Side chains at the interface of a minibinder and MsrB

A protein surface built largely from loops poses an awkward chemical problem: exposed backbone, charged groups and hydrophobic side chains lie close together, and a partner must cover the greasy parts without leaving the polar ones stranded away from water. The site considered here, on peptide methionine sulfoxide reductase MsrB, presented that problem to a helical minibinder of 75 residues. All structures and binding effects were computed, not measured.

Target sequence: MEKIQKSDEEWKKILTPEQYRITRKRGTEAPFTGKYNRHKEKGVYRCASCGLELFGSETKFDSGSGWPSFWAPVKPENIQTEIDNSLSMERIEARCPRCGAHLGHVFDDGPPPSGKRYCINSAALDFKKKESPRHSP

Starting binder: GKEREKRFRRALRTLRMDLYNFFDYLKKPEIPKISKRKERRIELEILRAVIKDDGLDPEDARELYREMERIIRAQ

The predicted pose of the binder on its target:
Amino acid sequence: MEKIQKSDEEWKKILTPEQYRITRKRGTEAPFTGKYNRHKEKGVYRCASCGLELFGSETKFDSGSGWPSFWAPVKPENIQTEIDNSLSMERIEARCPRCGAHLGHVFDDGPPPSGKRYCINSAALDFKKKESPRHSP
Amino acid sequence: GKEREKRFRRALRTLRMDLYNFFDYLKKPEIPKISKRKERRIELEILRAVIKDDGLDPEDARELYREMERIIRAQ
Repeated sequence: MEKIQKSDEEWKKILTPEQYRITRKRGTEAPFTGKYNRHKEKGVYRCASCGLELFGSETKFDSGSGWPSFWAPVKPENIQTEIDNSLSMERIEARCPRCGAHLGHVFDDGPPPSGKRYCINSAALDFKKKESPRHSP
Repeated sequence: GKEREKRFRRALRTLRMDLYNFFDYLKKPEIPKISKRKERRIELEILRAVIKDDGLDPEDARELYREMERIIRAQ
């Protein structure tokens, strides 16, 4: 996978202030406020920064946590994980492997089959509806 | 019993994880601080969601509330 590297100033020009704060400054959106928190449409969630496909709607579930939750990425290699010791508890950070965007965290309290919960900021995602190009009448 | 204790331990783990996500939000210097009343409302909303999702009875729900207070106080 070819990485995308941009300066902090370049990212600020491309991203909204909220996207920048979340993805480049490792922020977290307020719970229960994100536009994808209760979103249920069929499609794919891409990295808001670079467009890499991250999660399919088929893996989204209602966790009750206040943030979008997925039990698996579209491909294992499309999510990078790292240990996060920034608070008084060790957590696993989820990052976009292509552009390095902070996405959220991964927990082990998720549903089958993976047992994982990818707890992701809406501001880090850009949803694309899986609208078939199939001919309509 | 053993099943009840497993359910409570899962609830506590999930609560801690969700509260730590909220602590991430609270610690950012670039956003305006929210009021203590709003902060408390969000904490309780997280707690209620965990209680419902794990189906805790009232005694375990009260104990989970006490655990939430300990987690918050440790910050």

Each mutant was made from the best design so far, called the incumbent, and compared with it.

Lys28Asp reversed the charge of a binder loop residue that had rested against target Gly27 and hydrogen-bonded to the backbone of target Arg26. Against MsrB, this form was predicted to perform better than the start, and it became the incumbent. The aspartate traded those contacts for a salt bridge with target Arg21, suggesting that an acid suited this basic stretch better than another positive charge.

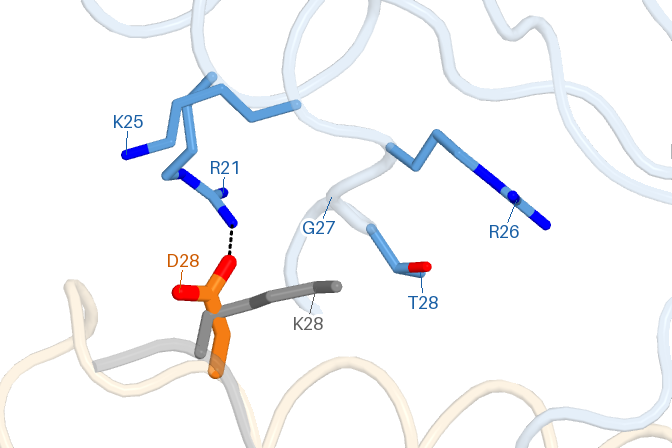
Lys28Asp is shown with the old side chain in gray, the new one in orange, and target residues including Arg21, Arg26 and Gly27 in blue. Dashes in these pictures mark polar contacts in a single prediction; the text goes by what most predictions agree on, which may be fewer bonds.

Tyr25Leu removed a ring on the binder's first helix that had lain against target Glu29 and Ala30. The modelled interface was plausibly less stable, and tyrosine stayed. Leucine touched Ala30 but not Glu29, although binder Ile42 picked up target Pro31. The shorter, branched side chain probably covered too little of this loop.

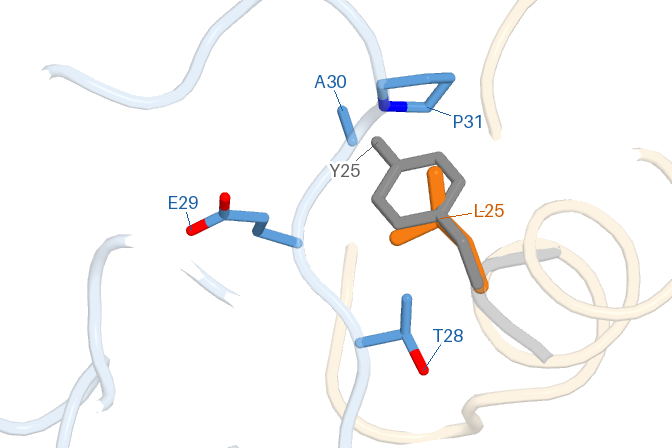
Tyr25Leu is shown beside target Thr28, Glu29, Ala30 and Pro31.

Asp28Pro/Glu45Leu replaced both the aspartate paired with target Arg21 and a second-helix glutamate that leaned on target Phe32. The result was a large loss of predicted affinity, and the mutant was set aside. No reliable bound arrangement emerged, so its contacts could not be read. Removing the salt bridge and stiffening the loop may have hurt, but the leucine could also have contributed.

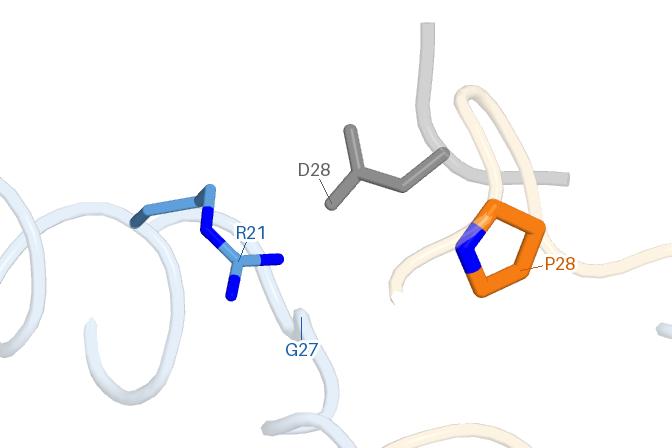
Asp28Pro is laid onto the earlier design's pose, near target Arg21 and Gly27.

Asn21Pro/Asp53Lys changed a first-helix residue seated against target Trp67 and Phe107, and a second-helix residue that grazed target Ser63. The computed interaction lost a great deal of strength against the incumbent. Proline kept only Trp67, lysine remained at the fringe near target Ser63 and Asp109, and binder Arg16 lost touch with target Met89. Proline lacks the amide hydrogen that a helix uses, making distortion a likely, though unisolated, cause.

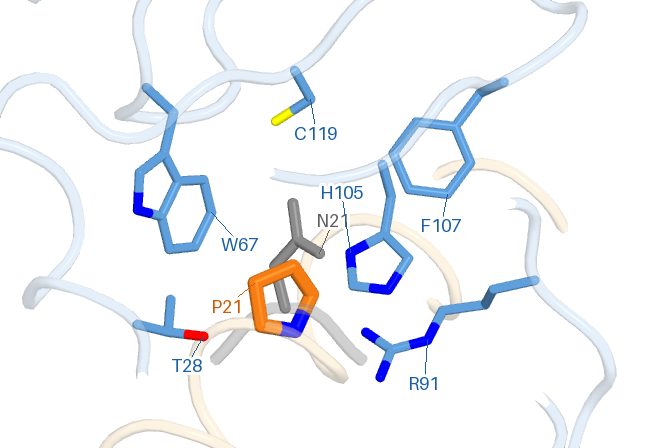
Asn21Pro is shown with target Trp67, His105 and Phe107.

Asn21Met/Asp24Glu altered the same asparagine, along with a first-helix aspartate salt-bridged to target Arg91. The pair was predicted to impair binding and was not kept. Yet methionine added target His105 and Cys119 to the old contacts, while glutamate held Arg91 and hydrogen-bonded to target Thr28. The glutamate also approached target Asp84, so charge repulsion, or crowding around the methionine, may have outweighed the added contact.

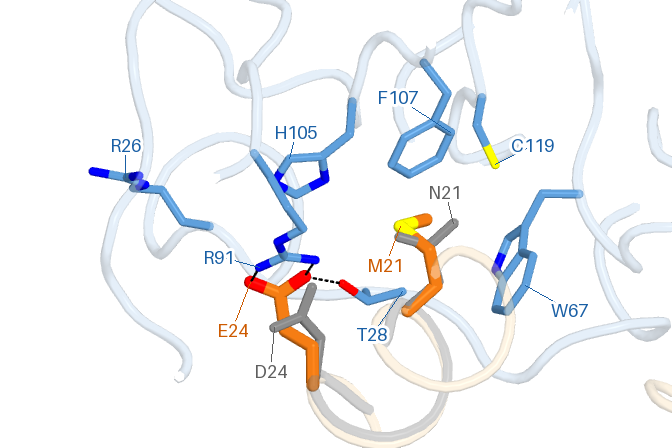
Asn21Met/Asp24Glu is shown among target Thr28, Trp67, Arg91, His105, Phe107 and Cys119.

Asn21Asp/Asp24Pro again changed the binder residues facing the target's aromatic rings and its Arg91. Carrying these mutations, the binder was expected to attach far less firmly, and the incumbent stood. The mutant could not be placed on the target with confidence. A charge beside aromatic rings, a proline in the helix and the removal of a salt bridge were all possible causes.

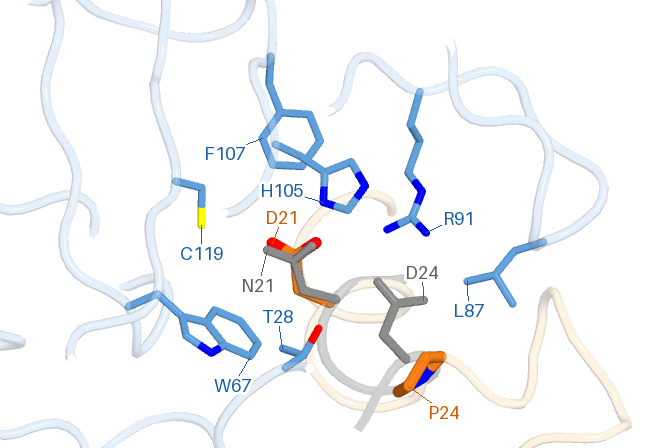
Asn21Asp/Asp24Pro is superimposed on the earlier design's pose, with target Trp67, Arg91 and Phe107.

Glu30Asp shortened a binder loop residue that lay against target Arg21. This form was predicted to perform on a par with the incumbent, which was retained. The aspartate formed a salt bridge with target Lys25 instead, perhaps an even exchange between neighboring basic residues.

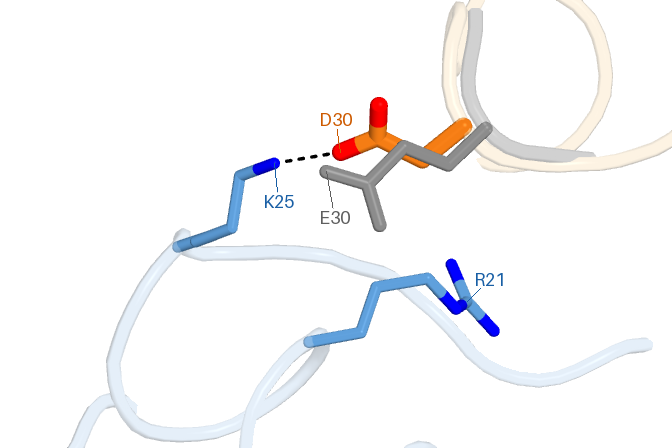
Glu30Asp is shown near target Arg21 and Lys25.

Tyr20Trp/Ile31Tyr enlarged a first-helix residue resting on target Leu87 and Met89, and a loop residue touching target Arg21. The modelled interface was plausibly much less stable, and neither mutation was kept. Tryptophan retained its position's partners and the new tyrosine added target Thr28, while binder Arg16 lost target Met89. These modest shifts did not explain so large a decline.

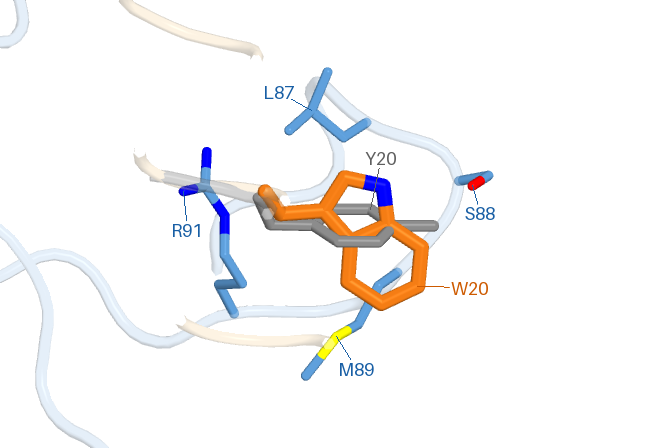
Tyr20Trp is shown with target Leu87, Ser88, Met89 and Arg91.

Met17Tyr/Asn21Thr changed adjacent turns of the first helix, where methionine had touched target Met89 and Phe107, and asparagine target Trp67 and Phe107. This mutant brought a gain in predicted affinity and became the incumbent. Tyrosine preserved the methionine's contacts, extended to target Asp108 and Asp109, and hydrogen-bonded to Asp108. Threonine touched only Trp67, and binder Tyr20 settled against target Ser88. A ring with a polar tip plausibly suited a hydrophobic patch bordered by acids, though the credit belonged to the pair.

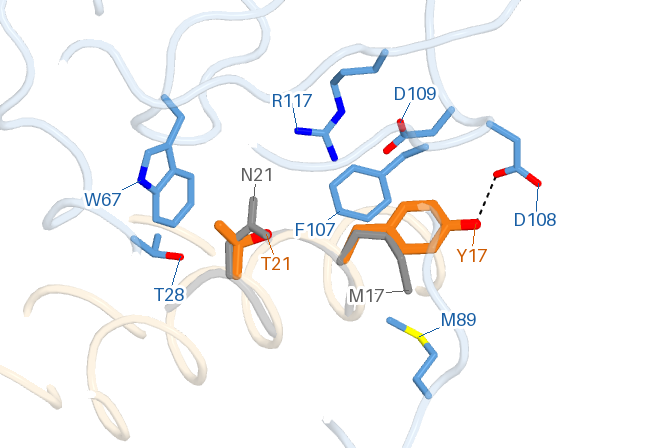
Met17Tyr/Asn21Thr is shown with target Trp67, Met89, Phe107, Asp108 and Asp109.

Arg16Ile/Ile42Val replaced a first-helix arginine lying on target Met89 and a second-helix isoleucine lying on target Pro31. The computed interaction kept about the strength of the incumbent, which stayed. Both new residues held the same partners, suggesting that simple nonpolar contact sufficed. Binder Tyr20 lost its packing against target Ser88, and binder Glu30 a salt bridge with target Lys25, at no evident net cost.

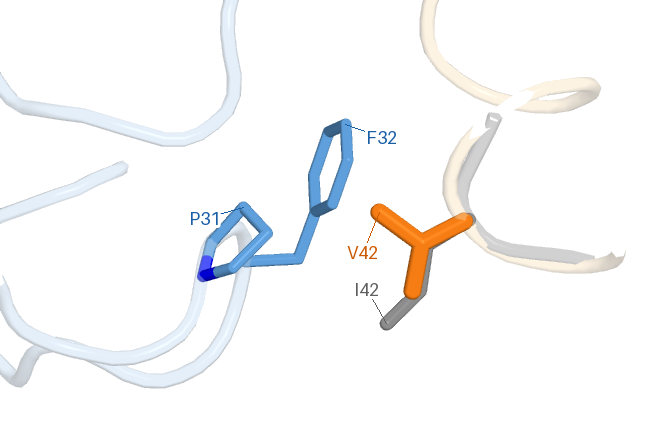
Ile42Val is shown beside target Pro31 and Phe32.

Ile31Ala/Ala49Asn trimmed the loop residue touching target Arg21 and enlarged a second-helix residue sitting against target Gly64. The pair was predicted to improve binding and was carried forward. Asparagine stayed against Gly64 and hydrogen-bonded to its backbone. Alanine scarcely reached Arg21, and binder Tyr25 and Lys27 lost their packing against target Thr28 and Leu87, respectively. Because glycine leaves its backbone accessible, the new hydrogen bond was an attractive explanation, but neither mutation was tried alone.

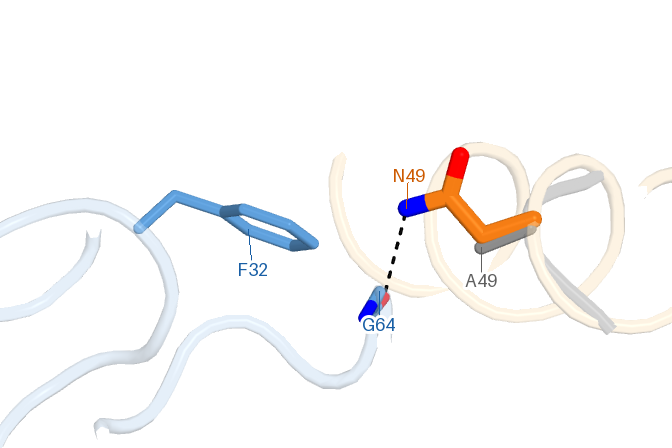
Ala49Asn is shown with target Phe32 and Gly64.

Arg16Lys/Ile42Phe changed the arginine, by now only brushing target Met89, and the isoleucine on target Pro31. With these mutations the binder was expected to attach about as firmly as before, so the incumbent remained. Lysine was equally peripheral, while phenylalanine reached target Phe32 as well as Pro31. Binder position 42 appeared to accept hydrophobic side chains of quite different sizes.

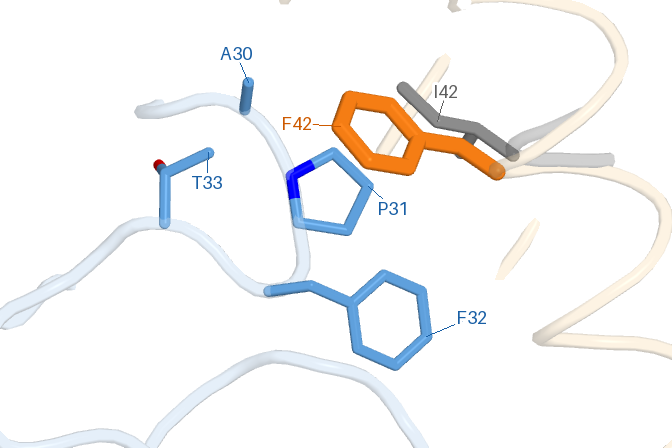
Ile42Phe is shown beside target Ala30, Pro31, Phe32 and Thr33.

Thr14Lys/Tyr25Lys replaced a first-helix threonine hydrogen-bonded to target Asp109 and the tyrosine covering target Glu29 and Ala30. This form was predicted to perform far worse than the incumbent and was dropped. There was no trustworthy model of the complex to inspect. Lysine may have been too long to replace the threonine's close hydrogen bond, or too polar to replace the ring.

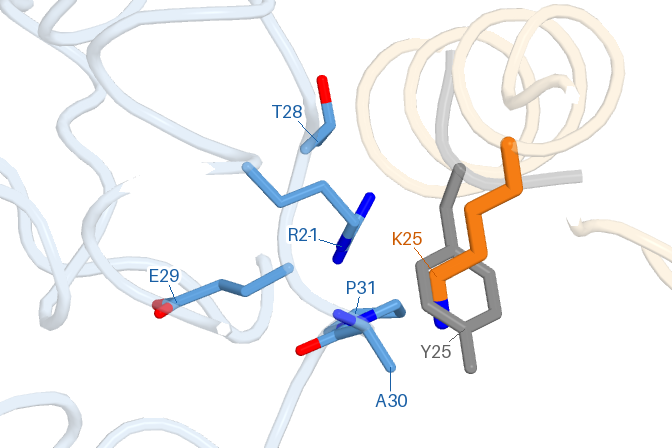
The binder's Tyr25Lys is shown near target Arg21, Thr28, Glu29 and Ala30.

Tyr20Met/Lys27Glu removed a ring that touched target Leu87 and Met89 and hydrogen-bonded to target Ser88, and reversed a first-helix charge at the edge of Leu87. The modelled interface was plausibly as stable as before, and the incumbent was kept. Methionine preserved the hydrophobic contacts without the hydrogen bond, while glutamate hardly met the target. Nonpolar contact therefore seemed the main job of binder position 20.

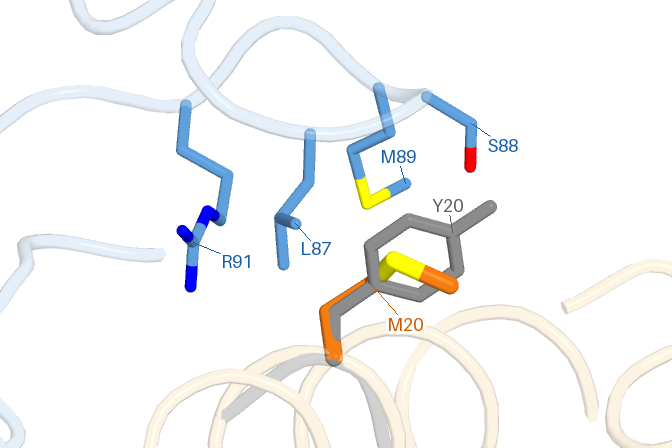
Tyr20Met is shown with target Leu87, Ser88 and Met89.

Arg10Lys/Tyr25Met changed a first-helix arginine hydrogen-bonded to the backbone of target Asp109, and the tyrosine over target Glu29 and Ala30. Predicted affinity was roughly at parity, leaving the incumbent in place. Lysine lay against Asp109 without the hydrogen bond, and methionine touched target Thr28 and Ala30. Its longer, flexible chain may have covered this loop in a way that leucine could not.

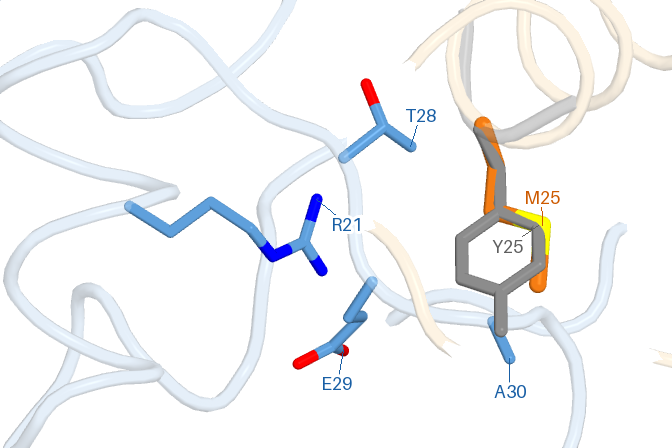
Tyr25Met is shown beside target Thr28, Glu29 and Ala30.

Tyr25Phe took only the hydroxyl from that same tyrosine. The computed interaction matched the strength of the incumbent, which again stayed. Phenylalanine still lay against target Glu29 and Ala30, implying that the hydroxyl had contributed little.

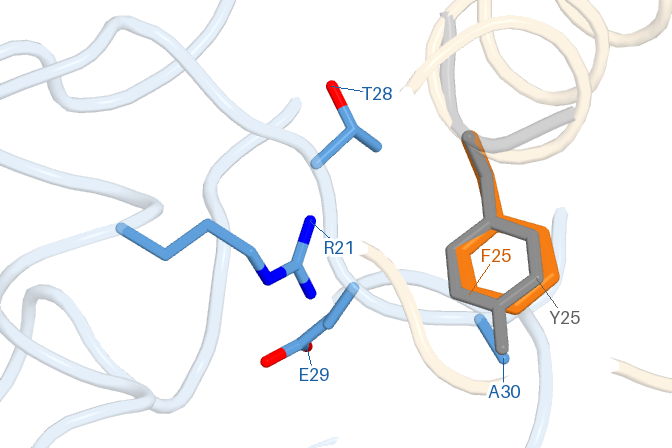
Tyr25Phe is shown with target Arg21, Thr28, Glu29 and Ala30.

Arg13Lys/Phe23Ile altered a first-helix arginine salt-bridged to target Asp108 and a phenylalanine on the same helix that skimmed target Leu87. The pair was predicted to make little difference to binding and was not adopted. Lysine lay against Asp108 and kept the salt bridge, and isoleucine made closer contact with Leu87. Either basic side chain apparently served to pair with this acid.

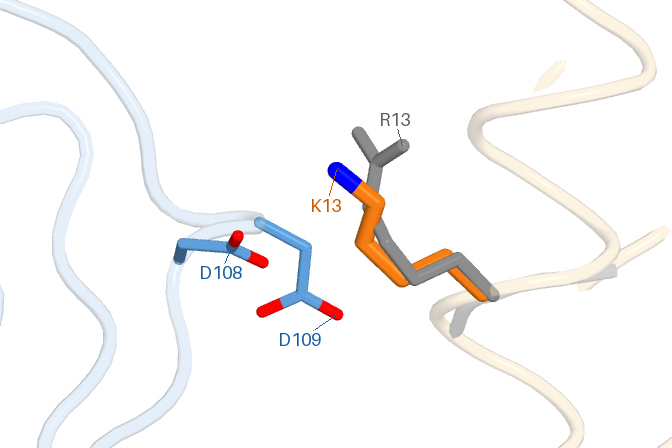
Arg13Lys is shown near target Asp108 and Asp109.

The best design overall carried Met17Tyr/Asn21Thr/Lys28Asp/Ile31Ala/Ala49Asn. Its interface was modelled with confidence, and it was predicted to bind far better than the start.

Final binder: GKEREKRFRRALRTLRYDLYTFFDYLKDPEAPKISKRKERRIELEILRNVIKDDGLDPEDARELYREMERIIRAQ

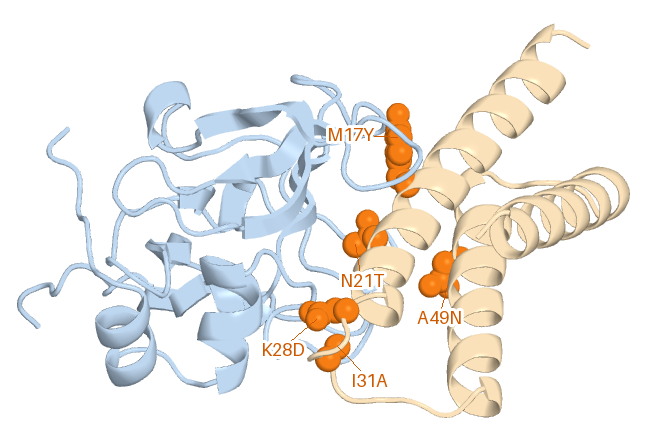
The whole final complex is shown with the target in pale blue, the binder in pale orange and the side chains that differ from the start as orange spheres.

The predictions favored a binder whose first helix carried most of the interface. Its center combined Tyr17, spanning target Met89, Phe107 and Asp108, with a small Thr21 against target Trp67. Binder position 20 accepted tyrosine or methionine against target Leu87 and Met89, and position 25 accepted tyrosine, phenylalanine or methionine over target Ala30. Polar contacts surrounded this center: a base at binder position 13 met target Asp108, binder Thr14 met target Asp109, and binder Asp18 and Asp24 met target Arg117 and Arg91, although none of these was varied alone.

Beyond that helix, the predictions favored an acid at binder position 28 for target Arg21, a hydrophobic residue at 42 for target Pro31, and asparagine at 49 for the backbone of target Gly64, accompanied by alanine at 31. They disfavored leucine at binder position 25. With the caution that paired mutations demand, they also argued against proline at 21, 24 or 28, methionine or aspartate at 21 alongside a change at 24, added bulk at both 20 and 31, and lysines at both 14 and 25.